Shaping a nanobody against a cyclophilin-like domain

This site on a cyclophilin-like domain-containing protein from Sphingobacterium mixes aromatic rings with acidic and basic side chains across strands and loops. A binder has to cover the rings without cutting the neighbouring charges off from water or a polar partner.

Target sequence: MKLKITKGDKVITAILYENPTTKDFIAQLPLNVDMEDFAGKEKIFYPPKKLSTTERKAVSDPKIGDINVYAPWGNIAIFYGSYSGSRDLIRIGKITEGMDVINVTGTVKNVYFELLEQ

Starting nanobody (VHH): QVQLQESGGGLVQAGGSLRLSCAVSGSLSNLLAVGWYRQAPGKQREFVASIADDGYTDYRDSVKGRFTISRDNAKNTVYLQMNSLKPEDTAVYYCNAFVLDRRGGPRLYRYWGQGTQVTVSS

The predicted pose of the binder on its target:
Amino acid sequence: MKLKITKGDKVITAILYENPTTKDFIAQLPLNVDMEDFAGKEKIFYPPKKLSTTERKAVSDPKIGDINVYAPWGNIAIFYGSYSGSRDLIRIGKITEGMDVINVTGTVKNVYFELLEQ
Amino acid sequence: QVQLQESGGGLVQAGGSLRLSCAVSGSLSNLLAVGWYRQAPGKQREFVASIADDGYTDYRDSVKGRFTISRDNAKNTVYLQMNSLKPEDTAVYYCNAFVLDRRGGPRLYRYWGQGTQVTVSS
């Protein structure tokens, strides 16, 4: 499954994995959100409805481009920096193109998420 | 709905220590994290450290082992203990609060303090 993320005229593409958490996210698409910066390494937002976190596990060293759910808070996190150590995450996807659009300081406003037909 | 008051900045010699304080007031029930950012002249504001509501701490790599963030829940105050200071640590340090408001759907808010100057002389 493929995800298209649009900020203005700029486009990001990602792949989505198959699991219950990702299914809950897809069911809420399309979305328009503001993404907040967290720790200089992540852009985060909350979907309107909560996501299943039953498949949470310790994920070592999330990588740049990873799309995860942080189970304790229930947010989507898109990683644009590397993080050493273990996080309580659920992997839902990864960015394949356009990473530079979110690798910026601060809030990224008016970001549109939609499922691409495969 | 969250107010932040910073203190503890100043001038210190290289190798010295300072402790910054951020007193947090207002609507605290939705507070996800409190942290510190810094900005040197001509540079972008950069993350330094944060402490989350569940106690999880995070640090910029260049300050790990030298800086420690902590929280006193009784005083609603977050501290940044800065040891082994270097001239490159010179900046205005800003306290930052991260709040989730779920009324009318989830929304994240970020609040900033006014900043406190830290100057490290060689």

All structures and effects on binding described here are computed rather than measured. Numbering is sequential along each chain and follows no antibody scheme, and every change is made in the binder.

The first variant, D53N, alters a CDR2 aspartate that hydrogen-bonds to target Trp73. It ranks higher than the starting design and becomes the current lead. Asn53 keeps the bond, while binder Asp61 gains a salt bridge to target Lys41 and binder Arg102 settles against target Lys50. A neutral amide may be easier to bury beside the indole than a carboxylate.

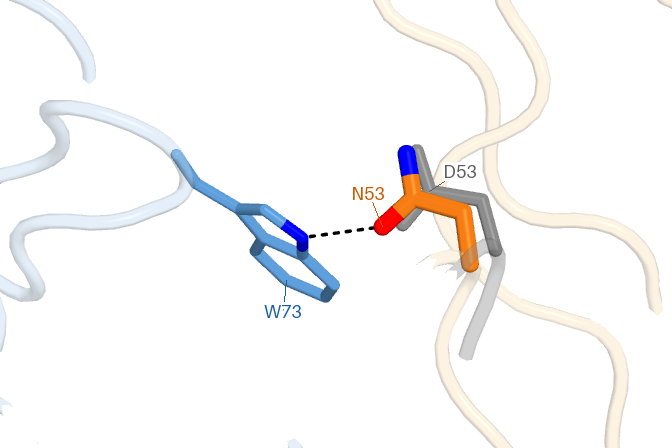
D53N beside target Trp73, with the old side chain in gray, the new in orange and target residues in blue. Only one of the repeated predictions is pictured each time, with dashes for its possible hydrogen bonds; the description keeps to bonds found in a majority of the models.

D54Y+D58G replaces two CDR2 residues: Asp54 hydrogen-bonds to target Tyr70, and Asp58 touches target Ala39 and pairs with target Arg87. The variant underperforms in silico. Tyr54 rests on target Pro72 and Trp73, but Gly58 makes no lasting contact, and binder Tyr56 loses its hydrogen bond to target Arg87. The new packing apparently fails to repay these losses.

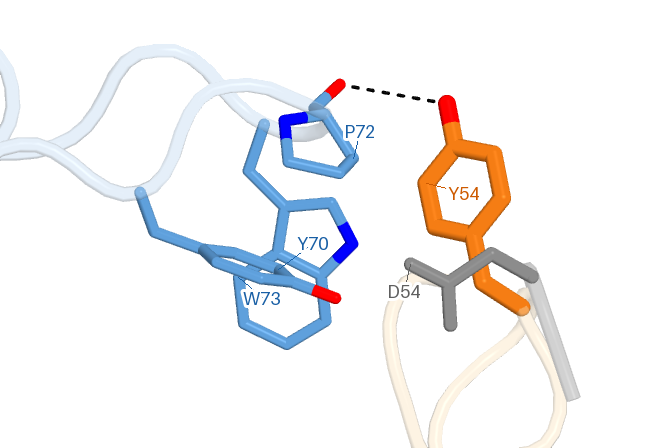
D54Y with target Tyr70, Pro72 and Trp73.

In CDR3, F98W enlarges a ring lying against target Glu36, Phe38, Ile44 and Trp73. The change is predicted to be severely damaging. Trp98 keeps only Glu36 and Phe38, and binder Arg110 loses its polar links to target Glu36 and Asp37, suggesting that the indole is too bulky here.

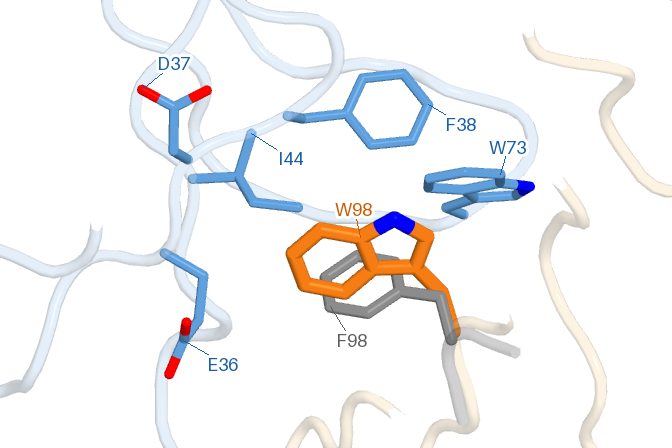
F98W with target Glu36, Phe38, Ile44 and Trp73.

A33P+R102S alters CDR1 Ala33, which touches target Trp73, and CDR3 Arg102, beside target Lys50. It comes out far behind in the prediction, and no reliable complex is modelled. Proline may distort CDR1, but neither change can be blamed individually.

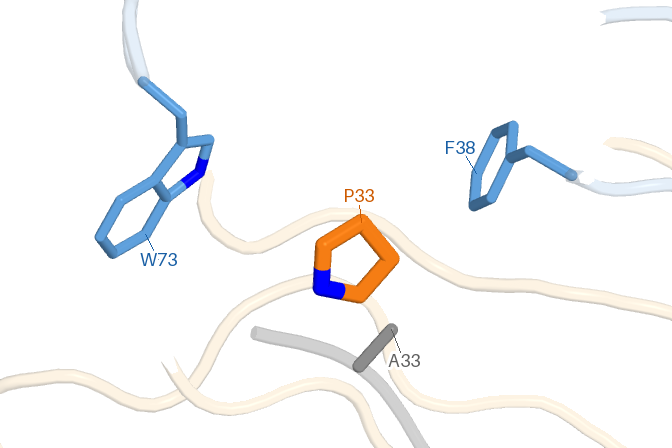
A33P with target Phe38 and Trp73.

R102E reverses the charge of the same arginine, which lies against the likewise positive target Lys50. The variant ranks lower. Glu102 finds no steady partner, and binder Phe98 loses contact with target Trp73. The salt bridge that simple electrostatics would suggest does not appear.

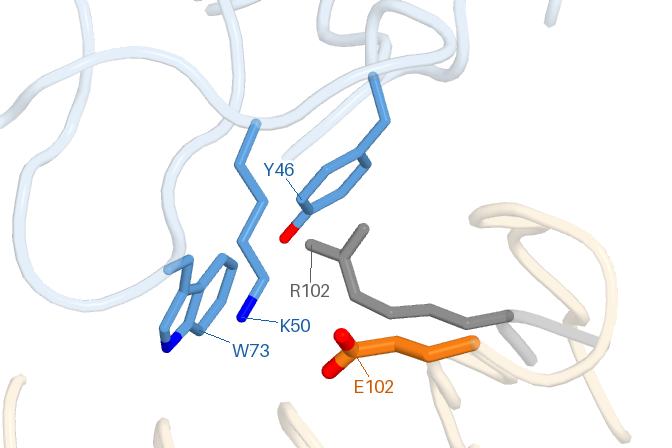
R102E with target Tyr46, Lys50 and Trp73.

L32I+L100I exchanges two leucines for their isomer, one in CDR1 on target Trp73 and one in CDR3 on target Tyr46. The pair is greatly inferior by the score, and the binder cannot be placed with confidence. Branching nearer the backbone may disturb one or both loops.

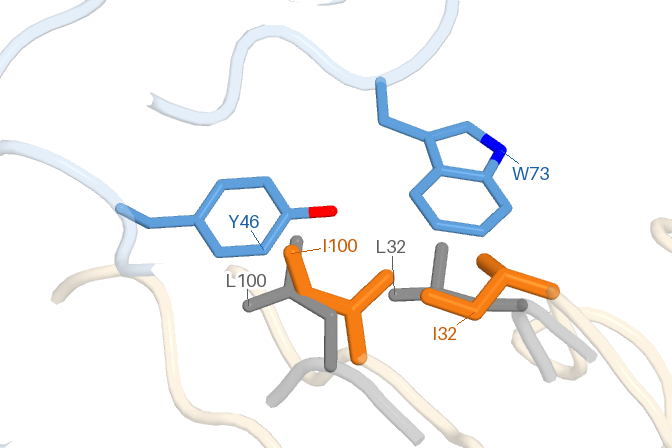
L32I+L100I with target Tyr46 and Trp73.

A52G removes a CDR2 methyl group that rests on target Trp73. It outperforms the current lead in silico and is carried forward alongside D53N. Gly52 only grazes the indole, and binder Arg110 loses its salt bridge to target Glu36. These contacts do not explain the gain, though added backbone freedom might.

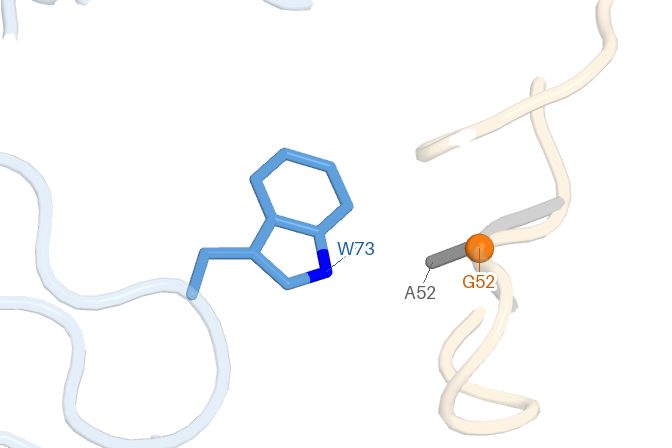
A52G with target Trp73.

L108R puts a charge where a CDR3 leucine spans target Glu36, Ile44 and Tyr46. The variant ranks far lower and yields no trustworthy binding geometry. Despite the nearby glutamate, this patch probably needs nonpolar cover.

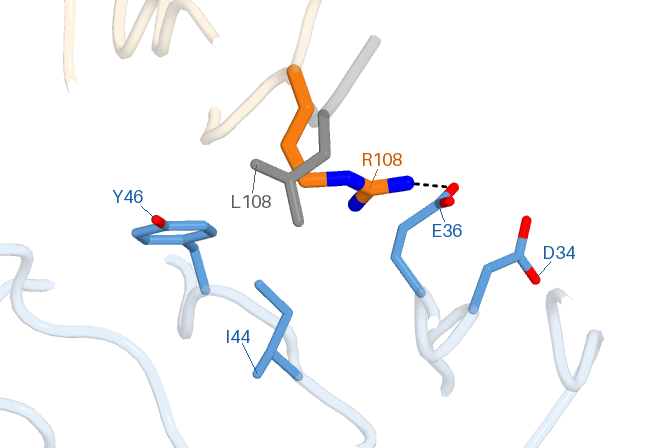
L108R with target Asp34, Glu36, Ile44 and Tyr46.

N53W swaps the asparagine hydrogen-bonded to target Trp73 for a large aromatic residue. It is predicted to be damaging. Trp53 makes no persistent target contact, so a hydrogen bond seems to be given up with no stacking in return.

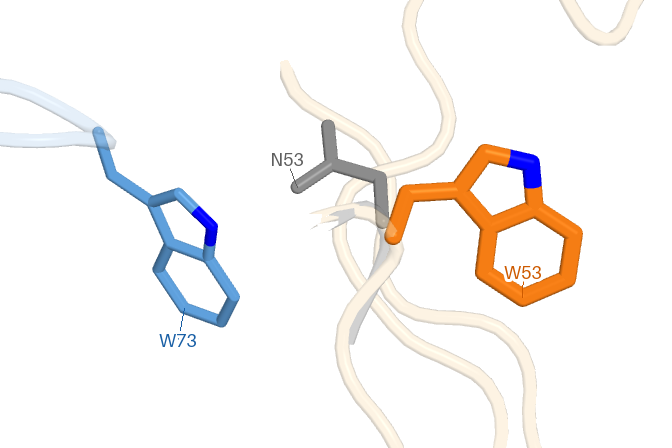
N53W with target Trp73.

R110L replaces the CDR3 arginine that hydrogen-bonds to the backbone of target Asp37. The change is predicted to be tolerated, ranking about level, and is not adopted. Leu110 only brushes target Glu36, and binder Asp61 loses its salt bridge. New packing of binder Ala33 on target Phe38 and binder Asp54 on target Trp73 may compensate.

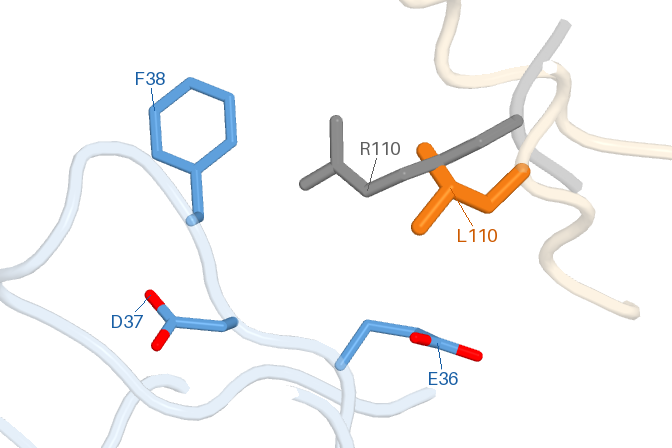
R110L with target Glu36, Asp37 and Phe38.

L100W enlarges the CDR3 leucine that lies on target Tyr46. This variant underperforms by a wide margin in silico. Trp100 still meets Tyr46, but binder Lys64 loses a hydrogen bond to target Ser84, and binder Arg102 no longer packs against target Lys50. The extra bulk may shift how the nanobody sits.

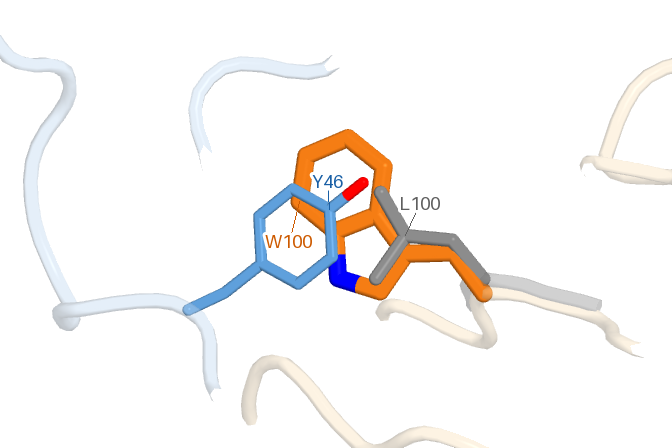
L100W with target Tyr46.

L32I, now alone, reshapes the CDR1 leucine on target Trp73. It comes out behind in the prediction. Ile32 still touches the indole, while the bond from binder Lys64 to target Ser84 disappears, hinting at a subtly poorer fit. The larger loss with L32I+L100I suggests that L100I also carries a cost, although that pair belongs to an earlier lead.

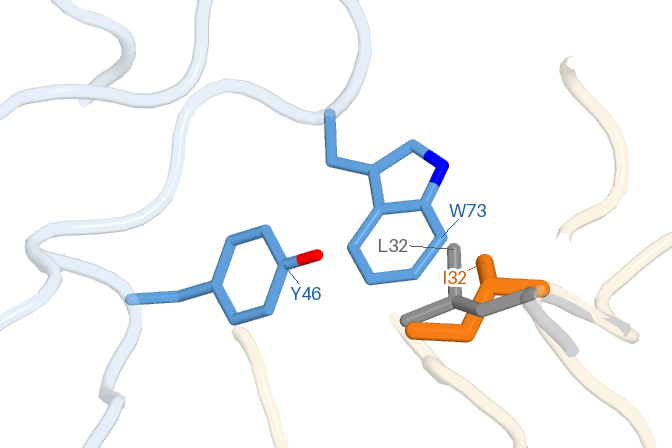
L32I with target Tyr46 and Trp73.

D58P+F98L alters Asp58, which contacts target Ala39 and Arg87, and Phe98, which now touches target Phe38, Ile44 and Trp73. The combination is superior by the score and becomes the current lead. Pro58 gives up the salt bridge and packs against target Phe38 and Ala39, while Leu98 retains Phe38 and Trp73. Binder Tyr56 also reaches target Phe38, and binder Asp54 meets target Pro72. Better nonpolar enclosure of Phe38 is a plausible reason, but the two changes cannot be credited separately.

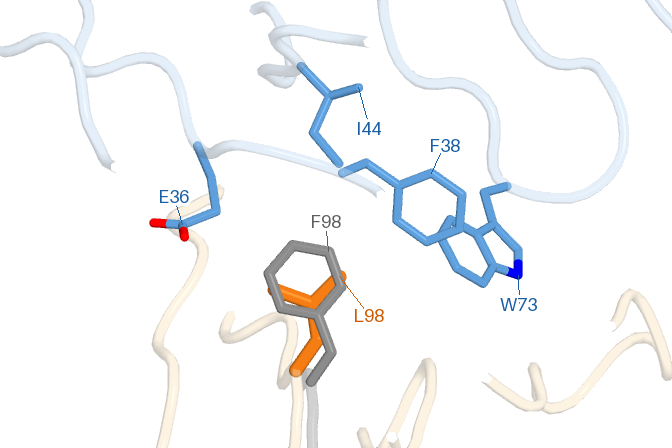
F98L with target Glu36, Phe38, Ile44 and Trp73.

L32F+Y56F substitutes phenylalanine for Leu32, on target Trp73, and for CDR2 Tyr56, on target Phe38, Tyr83 and Arg87. The variant ranks much lower. Phe56 keeps the same partners, and Phe32 adds target Phe38, Ile44 and Asn75. However, target Trp73 loses its contact with binder Ala33 and its hydrogen bond to binder Asn53, so broader packing may come at the expense of the fit around this indole.

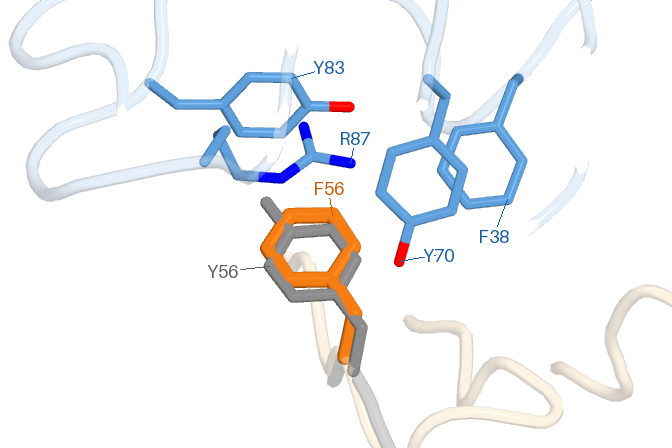
Y56F with target Phe38, Tyr70, Tyr83 and Arg87.

R102F+R110V removes two CDR3 charges: Arg102 is near target Lys50, and Arg110 now pairs with target Glu36 as well as bonding to the Asp37 backbone. Together the changes are predicted to be highly damaging. Phe102 has no stable contact, Val110 keeps only packing against Glu36, and binder Asp61 loses its salt bridge. The missing polar links may contribute, although the earlier tolerance of R110L argues against blaming position 110 alone.

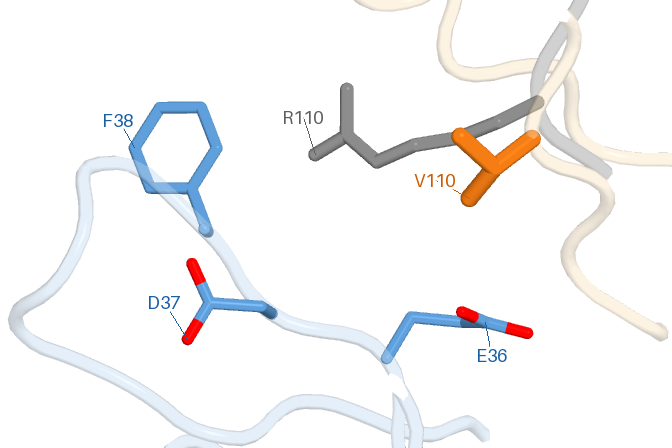
R110V with target Glu36, Asp37 and Phe38.

L98Y restores a ring where leucine contacts target Phe38 and Trp73. It is inferior to the current lead by the score. Tyr98 keeps Phe38 and hydrogen-bonds to the backbone of target Asp37 but leaves Trp73, and binder Tyr56 parts from Phe38. As with tryptophan, a larger side chain seems to fit poorly between the two target rings.

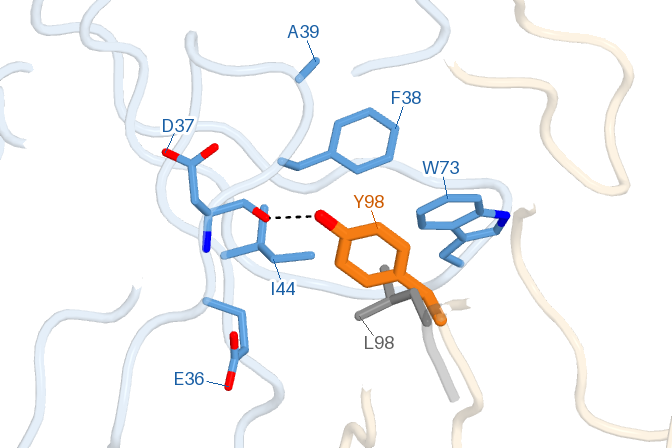
L98Y with target Asp37, Phe38 and Trp73.

The best design overall carries A52G+D53N+D58P+F98L. It ranks far higher than the starting nanobody, and its interface is predicted with confidence.

Final sequence: QVQLQESGGGLVQAGGSLRLSCAVSGSLSNLLAVGWYRQAPGKQREFVASIGNDGYTPYRDSVKGRFTISRDNAKNTVYLQMNSLKPEDTAVYYCNALVLDRRGGPRLYRYWGQGTQVTVSS

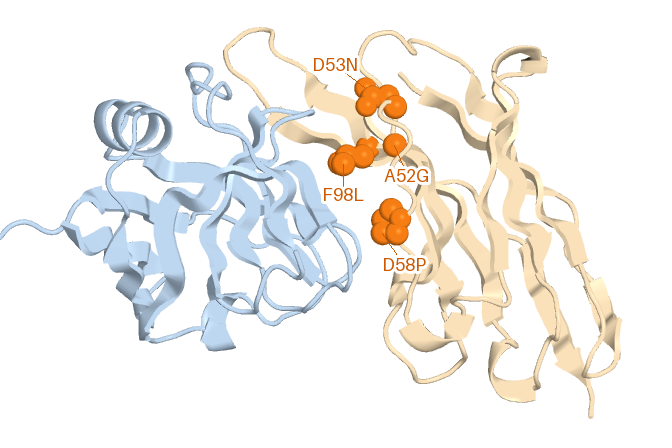
The whole final complex, with the target in pale blue, the binder in pale orange and side chains that differ from the start as orange spheres.

The predictions favor a binder that surrounds target Trp73 and Phe38 with mostly compact, uncharged side chains. At Trp73 this means binder Leu32 and Ala33 for packing, Asn53 for a hydrogen bond and glycine at position 52. Binder Leu98 bridges both rings and is favored together with Pro58, which joins Tyr56 over Phe38. Leucines at binder positions 100 and 108 cover target Tyr46, assisted by binder Pro106. Around this core, the favored design links binder Asp54 to target Tyr70, binder Asp61 to target Lys41, and binder Arg110 to target Glu36 and Asp37, although leucine at 110 is tolerated in an earlier lead. The predictions disfavor tryptophan at binder positions 53, 98 and 100, tyrosine at 98, isoleucine at 32, glutamate at 102 and arginine at 108. Across this site, they reward close fit over added bulk.